# Editing a nanobody against archaeal Rpo5

The surface this nanobody covers on Rpo5, a subunit of the archaeal DNA-directed RNA polymerase, consists of two helical segments, the short loop between them and a neighboring strand. It offers a mix of charged, polar and hydrophobic side chains.

Target sequence: MAKRKRKNIVDVKNHVLIPKHKKLSEKDKKELFEKYNITLKELPKIPLDDPALADIDAKEGDVIKITRESLTTGKSIFYRGVISG

Starting nanobody sequence: EVQVVESGGGLVQPGGSLRLSCAASGFSLGEYGRSVAWYRQAPGNQHERVAIIPSLGGTDYRDSVKGRFTISRDNAKNTGYLQMNSLKSEDTAVYYCATKRVNLETLEPLDEYWGQGTQVTVSS

Computed backbone of the complex, before any changes:
Amino acid sequence: MAKRKRKNIVDVKNHVLIPKHKKLSEKDKKELFEKYNITLKELPKIPLDDPALADIDAKEGDVIKITRESLTTGKSIFYRGVISG
Amino acid sequence: EVQVVESGGGLVQPGGSLRLSCAASGFSLGEYGRSVAWYRQAPGNQHERVAIIPSLGGTDYRDSVKGRFTISRDNAKNTGYLQMNSLKSEDTAVYYCATKRVNLETLEPLDEYWGQGTQVTVSS
Repeated sequence: MAKRKRKNIVDVKNHVLIPKHKKLSEKDKKELFEKYNITLKELPKIPLDDPALADIDAKEGDVIKITRESLTTGKSIFYRGVISG
Repeated sequence: EVQVVESGGGLVQPGGSLRLSCAASGFSLGEYGRSVAWYRQAPGNQHERVAIIPSLGGTDYRDSVKGRFTISRDNAKNTGYLQMNSLKSEDTAVYYCATKRVNLETLEPLDEYWGQGTQVTVSS
């Protein structure tokens, strides 16, 4: 039986080109703020009308987790506070 | 040597006041991305955050102490403070000063230091 049962290494490298955006729950937002001793004021901001939020039901004051994955450099995690704008 | 040392605890009657100090040495409380927080722990409980003053100065408080406690810091004296007014018996605990420094863009933790604690007892 001929088969190609493992992923092409080029395909795996291209899989992670788009950063993932996810709205944190209120519980996860509170845990984040407590863990790092911050408030919304300390976070960099993302405007509500940013195209990355088009499929996310975000509102002002929400926190967005941004995950950028790369097979060569690994995983990078960023957080943004949503502002109206 | 890095040190965080609390002082100012003691025995006080209900309705009284205490001012706790958090003296830092070996690093600067004014470092970018550095917060100061006060935690407390009563016997049989996990410790809880009472107040925080983050790097950009927006303070936050546990609901049970809002209006009674005030956190501050004096970066020139390298010291944080917790002013505790209108003390109640439920405020009895060991109070800990903690400081954390993070990269504000990534939230990567850079360091975290804790004091040994100071006892506050509110009793008639």

Residues are numbered sequentially along each chain, without an antibody numbering scheme. All structures here are models, and the effects on binding are estimates that no experiment has tested. Each trial edits the template, meaning the best design so far, and is compared with it.

## Trial 1: Leu107Ile

With Leu107Ile in CDR3, predicted binding is essentially unchanged. The leucine sits among target Leu32, Tyr36, Ile38, Leu43 and Tyr79, and isoleucine reaches all but Leu32. Elsewhere, binder Glu105 gains a backbone hydrogen bond with target Arg80, while binder Pro54 loses contact with target Glu42. This hydrophobic patch seems to accept either isomer. The template keeps leucine.

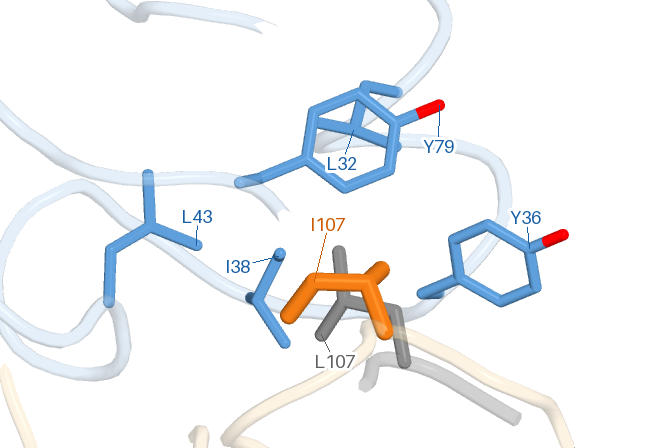
Leu107Ile, with the old side chain in gray, the new one in orange, and target Leu32, Tyr36, Ile38, Leu43 and Tyr79 in blue. In every panel, a dashed line is a polar contact in that particular model; some don't hold up in repeat predictions, and the text doesn't count them.

## Trial 2: Ser35Leu

The CDR1 edit Ser35Leu is predicted to destabilize the complex. Serine rests against Asn37 in the target loop. Leucine is larger and has no hydroxyl, so it may suit that polar neighbor poorly, although the variant cannot be placed reliably enough to check.

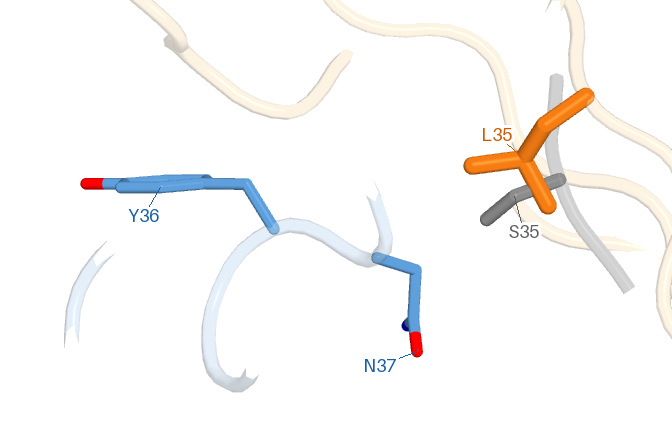
Ser35Leu beside target Tyr36 and Asn37.

## Trial 3: Ser35Arg

Ser35Arg is predicted to bind worse, so serine stays. Again there is no dependable model of the new contacts. Since both a hydrophobic and a charged replacement fall short, limited room beside target Asn37 is a plausible common cause.

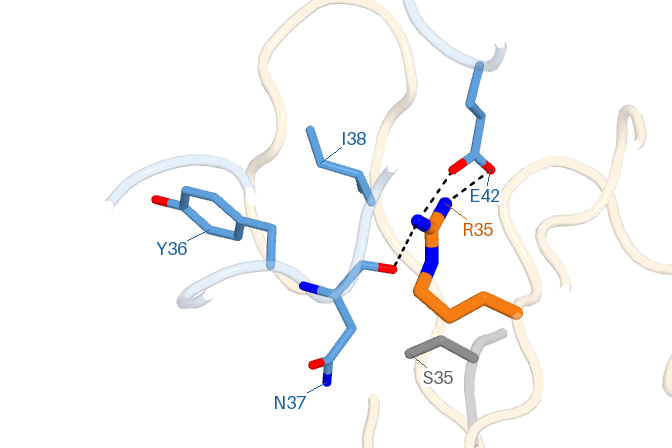
Ser35Arg with target Tyr36, Asn37, Ile38 and Glu42.

## Trial 4: Leu56Ile

Predicted binding is reduced by Leu56Ile in CDR2, and the edit is dropped. The leucine lies against target Lys41 and Glu42 and forms backbone hydrogen bonds with them. Isoleucine branches closer to the main chain, which could disturb that close approach, but its position is too uncertain to say.

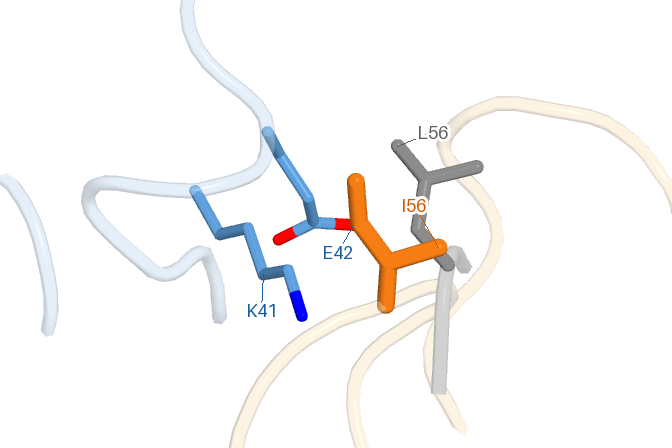
Leu56Ile next to target Lys41 and Glu42.

## Trial 5: Lys100Tyr

The nanobody is predicted to bind worse with Lys100Tyr in CDR3. Lysine donates a hydrogen bond to the backbone of target Lys35 and leans on target Asn37. No trustworthy arrangement emerges for tyrosine, whose rigid ring may be too broad for this spot. Lysine is retained.

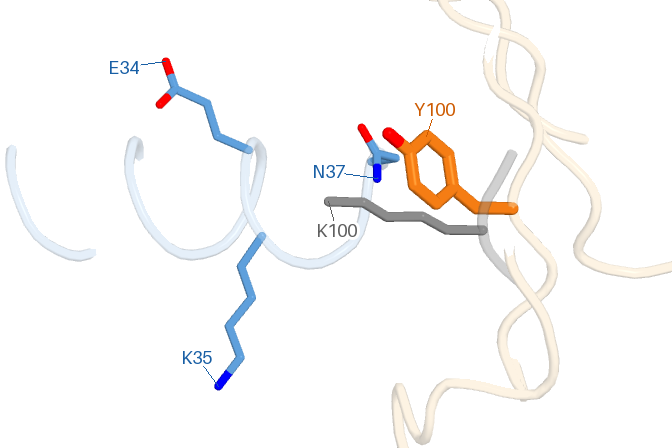
Lys100Tyr with target Glu34, Lys35 and Asn37.

## Trial 6: Gly58Leu

Gly58Leu in CDR2 reduces predicted binding and is set aside. Glycine only grazes target Thr39, Lys41 and Glu42, and the leucine variant's contacts are uncertain. The binder loop may need glycine's backbone freedom, or there may be no space for a large side chain.

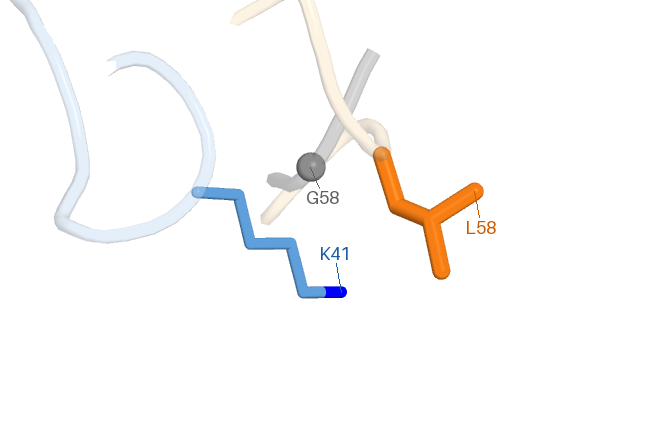
Gly58Leu near target Lys41.

## Trial 7: Val102Met

In CDR3, Val102Met is predicted to destabilize the complex, so the template keeps valine. That compact side chain packs against target Tyr36. Methionine is also hydrophobic but is longer and more flexible, suggesting a mismatch of shape, though the modeling does not settle where it goes.

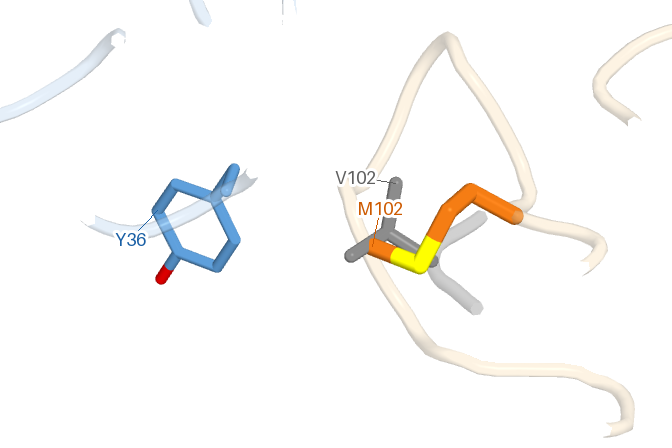
Val102Met and target Tyr36.

## Trial 8: Pro109Val

Predicted binding is improved by Pro109Val in CDR3, and this variant becomes the template. Proline hardly reaches target Tyr36, whereas valine packs against it. Binder Leu107 also gains a backbone hydrogen bond with that tyrosine, and binder Lys100 shifts its packing to it from target Asn37.

Valine offers a nonpolar surface to the aromatic ring. Removing proline's backbone constraint may also let CDR3 settle more closely around it.

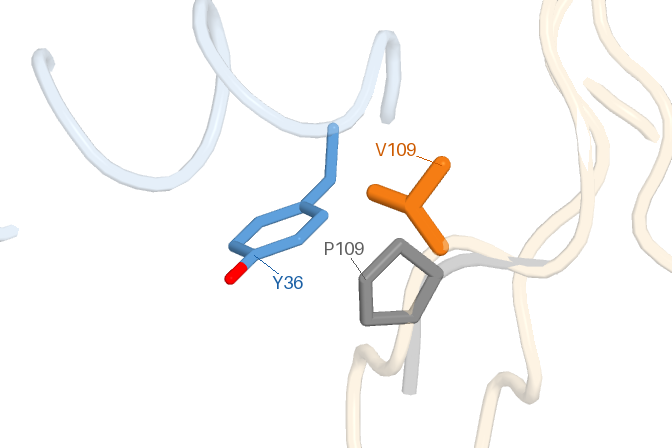
Pro109Val beside target Tyr36.

## Trial 9: Pro54Leu and Leu56Ala

Together, the CDR2 edits Pro54Leu and Leu56Ala reduce predicted binding, and neither is kept. In the current template, binder Pro54 contacts target Ile38 and Glu42, while its replacement contacts Asn37 and Glu42. Alanine at binder position 56 still touches target Lys41 but gives up the packing and backbone hydrogen bond with Glu42.

Binder Glu105 gains a main-chain hydrogen bond with the backbone of target Tyr79, but binder Arg49 and Lys100 lose their packing against target Glu34 and Tyr36, respectively. Trimming Leu56 is a plausible cost, although neither edit is tested alone.

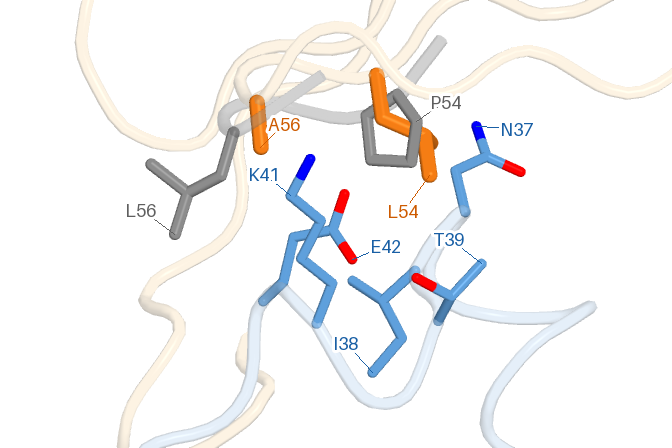
Pro54Leu and Leu56Ala with target Asn37, Ile38, Thr39, Lys41 and Glu42.

## Trial 10: Asp60Lys

Asp60Lys in CDR2 leaves predicted binding about the same. Aspartate just brushes target Thr39, and the longer lysine lies against it. Reversing the charge and adding that contact bring no clear net benefit, so aspartate remains.

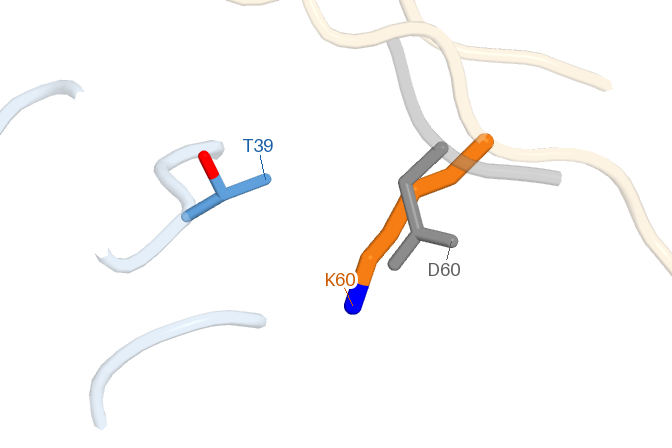
Asp60Lys next to target Thr39.

## Trial 11: Ser55Lys

The variant carrying Ser55Lys in CDR2 is predicted to bind worse and is not carried forward. Serine is at the fringe of target Glu42, so a salt bridge might seem within reach, yet lysine finds no lasting partner on the target. Binder Ser35 also loses the hydrogen bond to target Asn37 that it makes in the current template, hinting at an indirect cost.

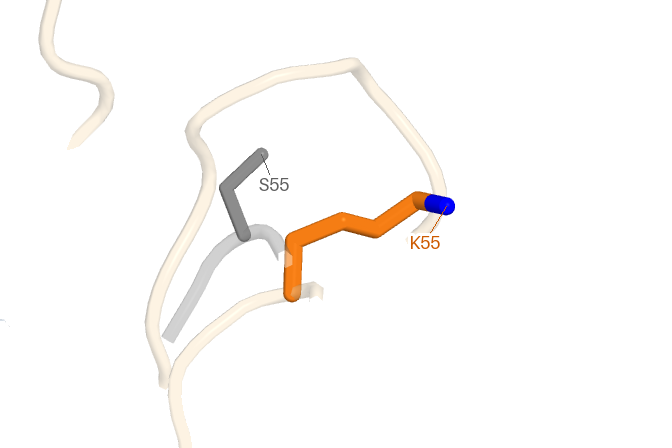
Ser55Lys, with no target residue near enough to be drawn.

## Trial 12: Thr106Val

Thr106Val in CDR3 is predicted to stabilize the complex and joins Pro109Val in the template. Both residues pack against Phe78 on the target strand, so the contact pattern alone does not explain the gain. Valine keeps threonine's shape while swapping a hydroxyl for a methyl, which probably suits the nonpolar ring better.

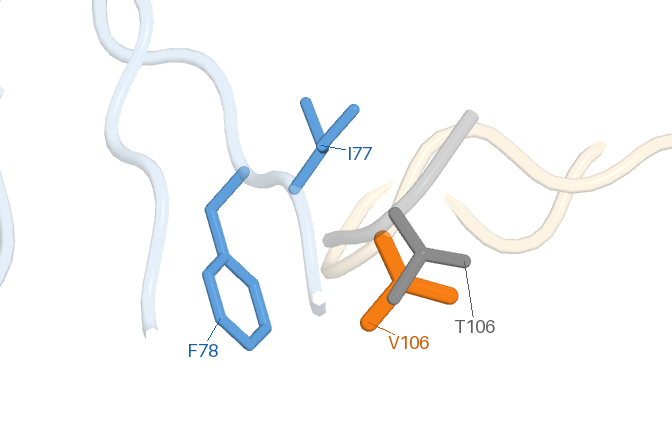
Thr106Val with target Ile77 and Phe78.

## Trial 13: Leu104Ile

With Leu104Ile in CDR3, predicted binding is reduced, and the template stays as it is. Either side chain rests against target Glu42, leaving no obvious explanation in the contacts. Branching next to the backbone may fit this part of the binder loop less well.

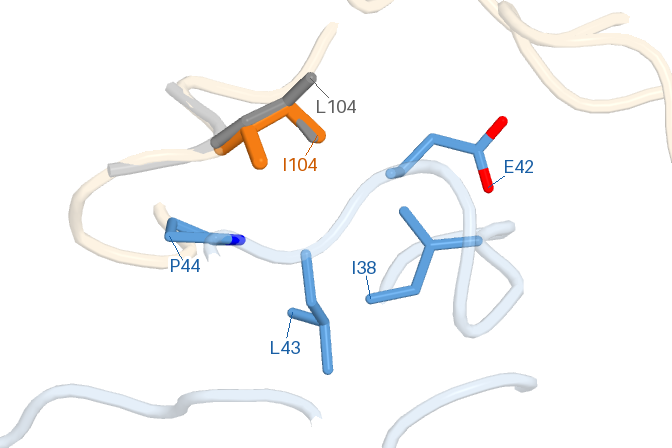
Leu104Ile with target Ile38, Glu42, Leu43 and Pro44.

## Trial 14: Pro54Tyr and Leu104Tyr

The design combining Pro54Tyr in CDR2 with Leu104Tyr in CDR3 is predicted to bind better, and both edits enter the template. Where proline touches target Ile38 and Glu42, binder Tyr54 lies along the target loop at Asn37, Ile38 and Thr39. Binder Tyr104 keeps leucine's contact with target Glu42 and adds Ile38.

Binder Glu105 also gains a salt bridge with target Arg80. Binder Lys100 moves its packing from target Tyr36 back to Asn37, and binder Arg49 loses its packing against target Glu34. Tyrosine's broad ring and polar tip plausibly suit this partly polar surface, but the gain cannot be assigned to either edit separately.

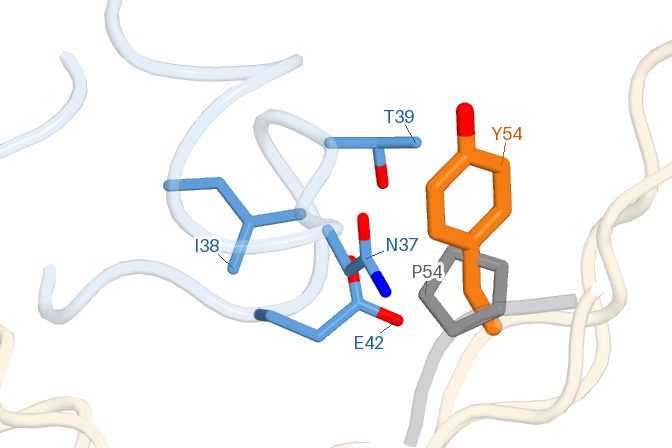
Pro54Tyr with target Asn37, Ile38, Thr39 and Glu42.

## Trial 15: Glu108Asp

Glu108Asp in CDR3 makes no appreciable difference to predicted binding and is not adopted. Both acids have only glancing contact with target Tyr36, so shortening the side chain probably removes little from the interface.

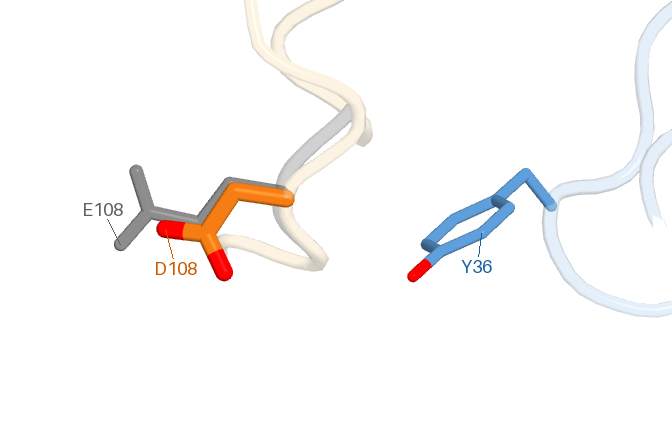
Glu108Asp near target Tyr36.

## Trial 16: Leu107Val

Leu107Val in CDR3 is predicted to destabilize the complex. Valine still meets target Tyr36 and Tyr79, but it no longer reaches Leu32, Ile38 or Leu43, and the backbone hydrogen bond with Tyr36 disappears. Binder Lys100 regains packing against that tyrosine.

Isoleucine, which also branches near the backbone, is tolerated here in the starting design, so valine's shorter reach is the likelier problem. Leucine stays.

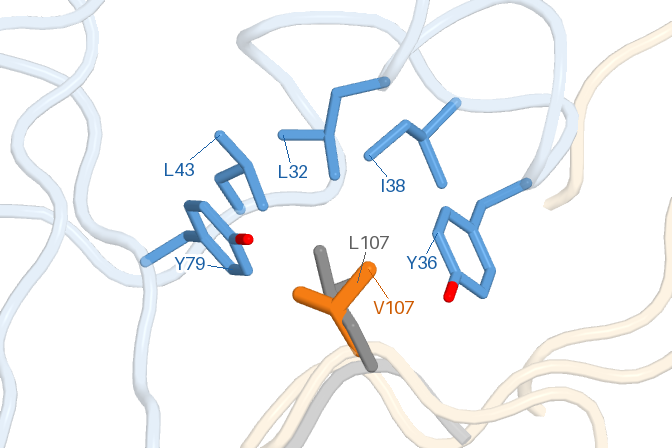
Leu107Val with target Leu32, Tyr36, Ile38, Leu43 and Tyr79.

## Trial 17: Glu108Lys

Predicted binding holds roughly steady with Glu108Lys in CDR3, and the template keeps glutamate. Lysine, like the acids, only skims target Tyr36. Tolerance of either charge suggests that this side chain contributes little to the interface.

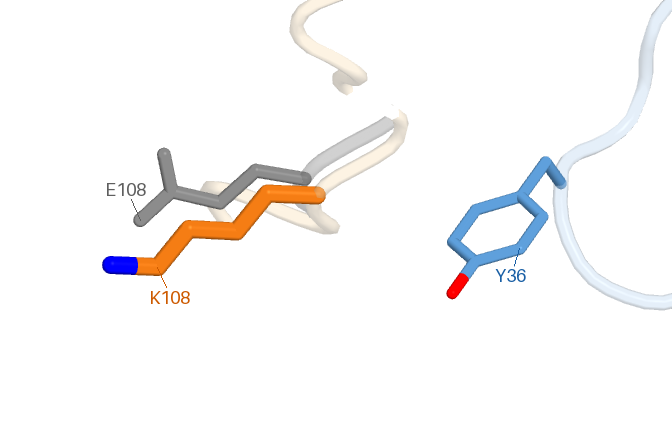
Glu108Lys and target Tyr36.

## Trial 18: Ser55Asn and Lys100Thr

Pairing Ser55Asn in CDR2 with Lys100Thr in CDR3 leaves predicted binding about level, and neither edit is carried forward. Asparagine stays at the edge of target Glu42, as serine does. Threonine gives up lysine's hydrogen bond to the backbone of target Lys35 and forms one with target Asn37, which lysine packs against. One polar contact may substitute for the other, though the paired edits could also mask each other's effects.

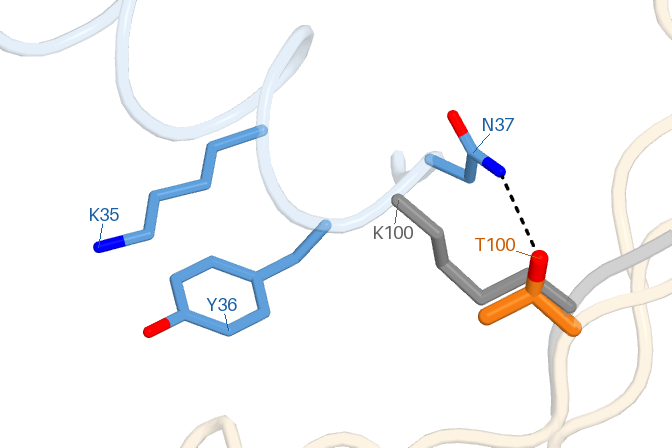
Lys100Thr with target Lys35, Tyr36 and Asn37.

## The final design: Pro54Tyr, Leu104Tyr, Thr106Val and Pro109Val

The best design in the series is the template from trial 14. It is predicted to bind far better than the starting nanobody, with moderate confidence in the modeled interface.

Final nanobody sequence: EVQVVESGGGLVQPGGSLRLSCAASGFSLGEYGRSVAWYRQAPGNQHERVAIIYSLGGTDYRDSVKGRFTISRDNAKNTGYLQMNSLKSEDTAVYYCATKRVNYEVLEVLDEYWGQGTQVTVSS

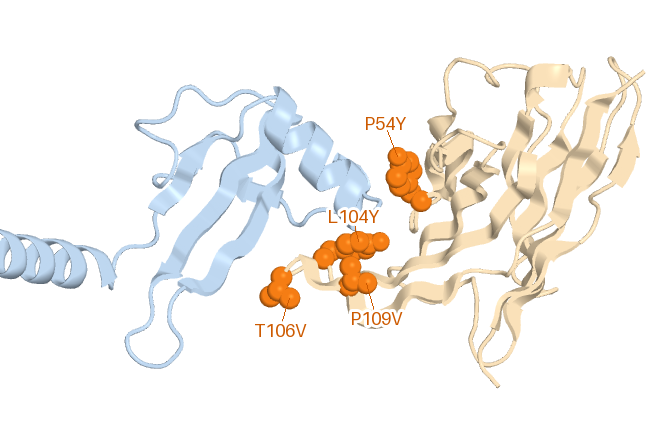
The whole final complex, with the target in pale blue, the binder in pale orange and the side chains that differ from the start as orange spheres.

## What this target wants from a binder

The predictions favor a hydrophobic CDR3 face against target Tyr36 and the nearby strand. Binder position 107 needs the reach of leucine or isoleucine for the patch formed by target Leu32, Tyr36, Ile38, Leu43 and Tyr79. Around it, compact valines are favored at binder positions 102 and 109 against target Tyr36, and at 106 against target Phe78.

Across the target loop and Glu42, the models favor tyrosines at binder positions 54 and 104, taken as a pair, with binder Leu56 kept against target Lys41 and Glu42. Polar contacts complete the modeled interface: binder Ser35 with target Asn37, binder Lys100 with the backbone of target Lys35, and binder Glu105 with target Arg80.

On the binder, the predictions argue against large side chains at 35 and 58, lysine at 55, tyrosine at 100, methionine at 102 and valine at 107. Even exchanging leucine for isoleucine reduces predicted binding at 56 and 104, while charge reversals at 60 and 108 change little. Overall, they favor matching side-chain shape to this surface over adjusting charge at its rim.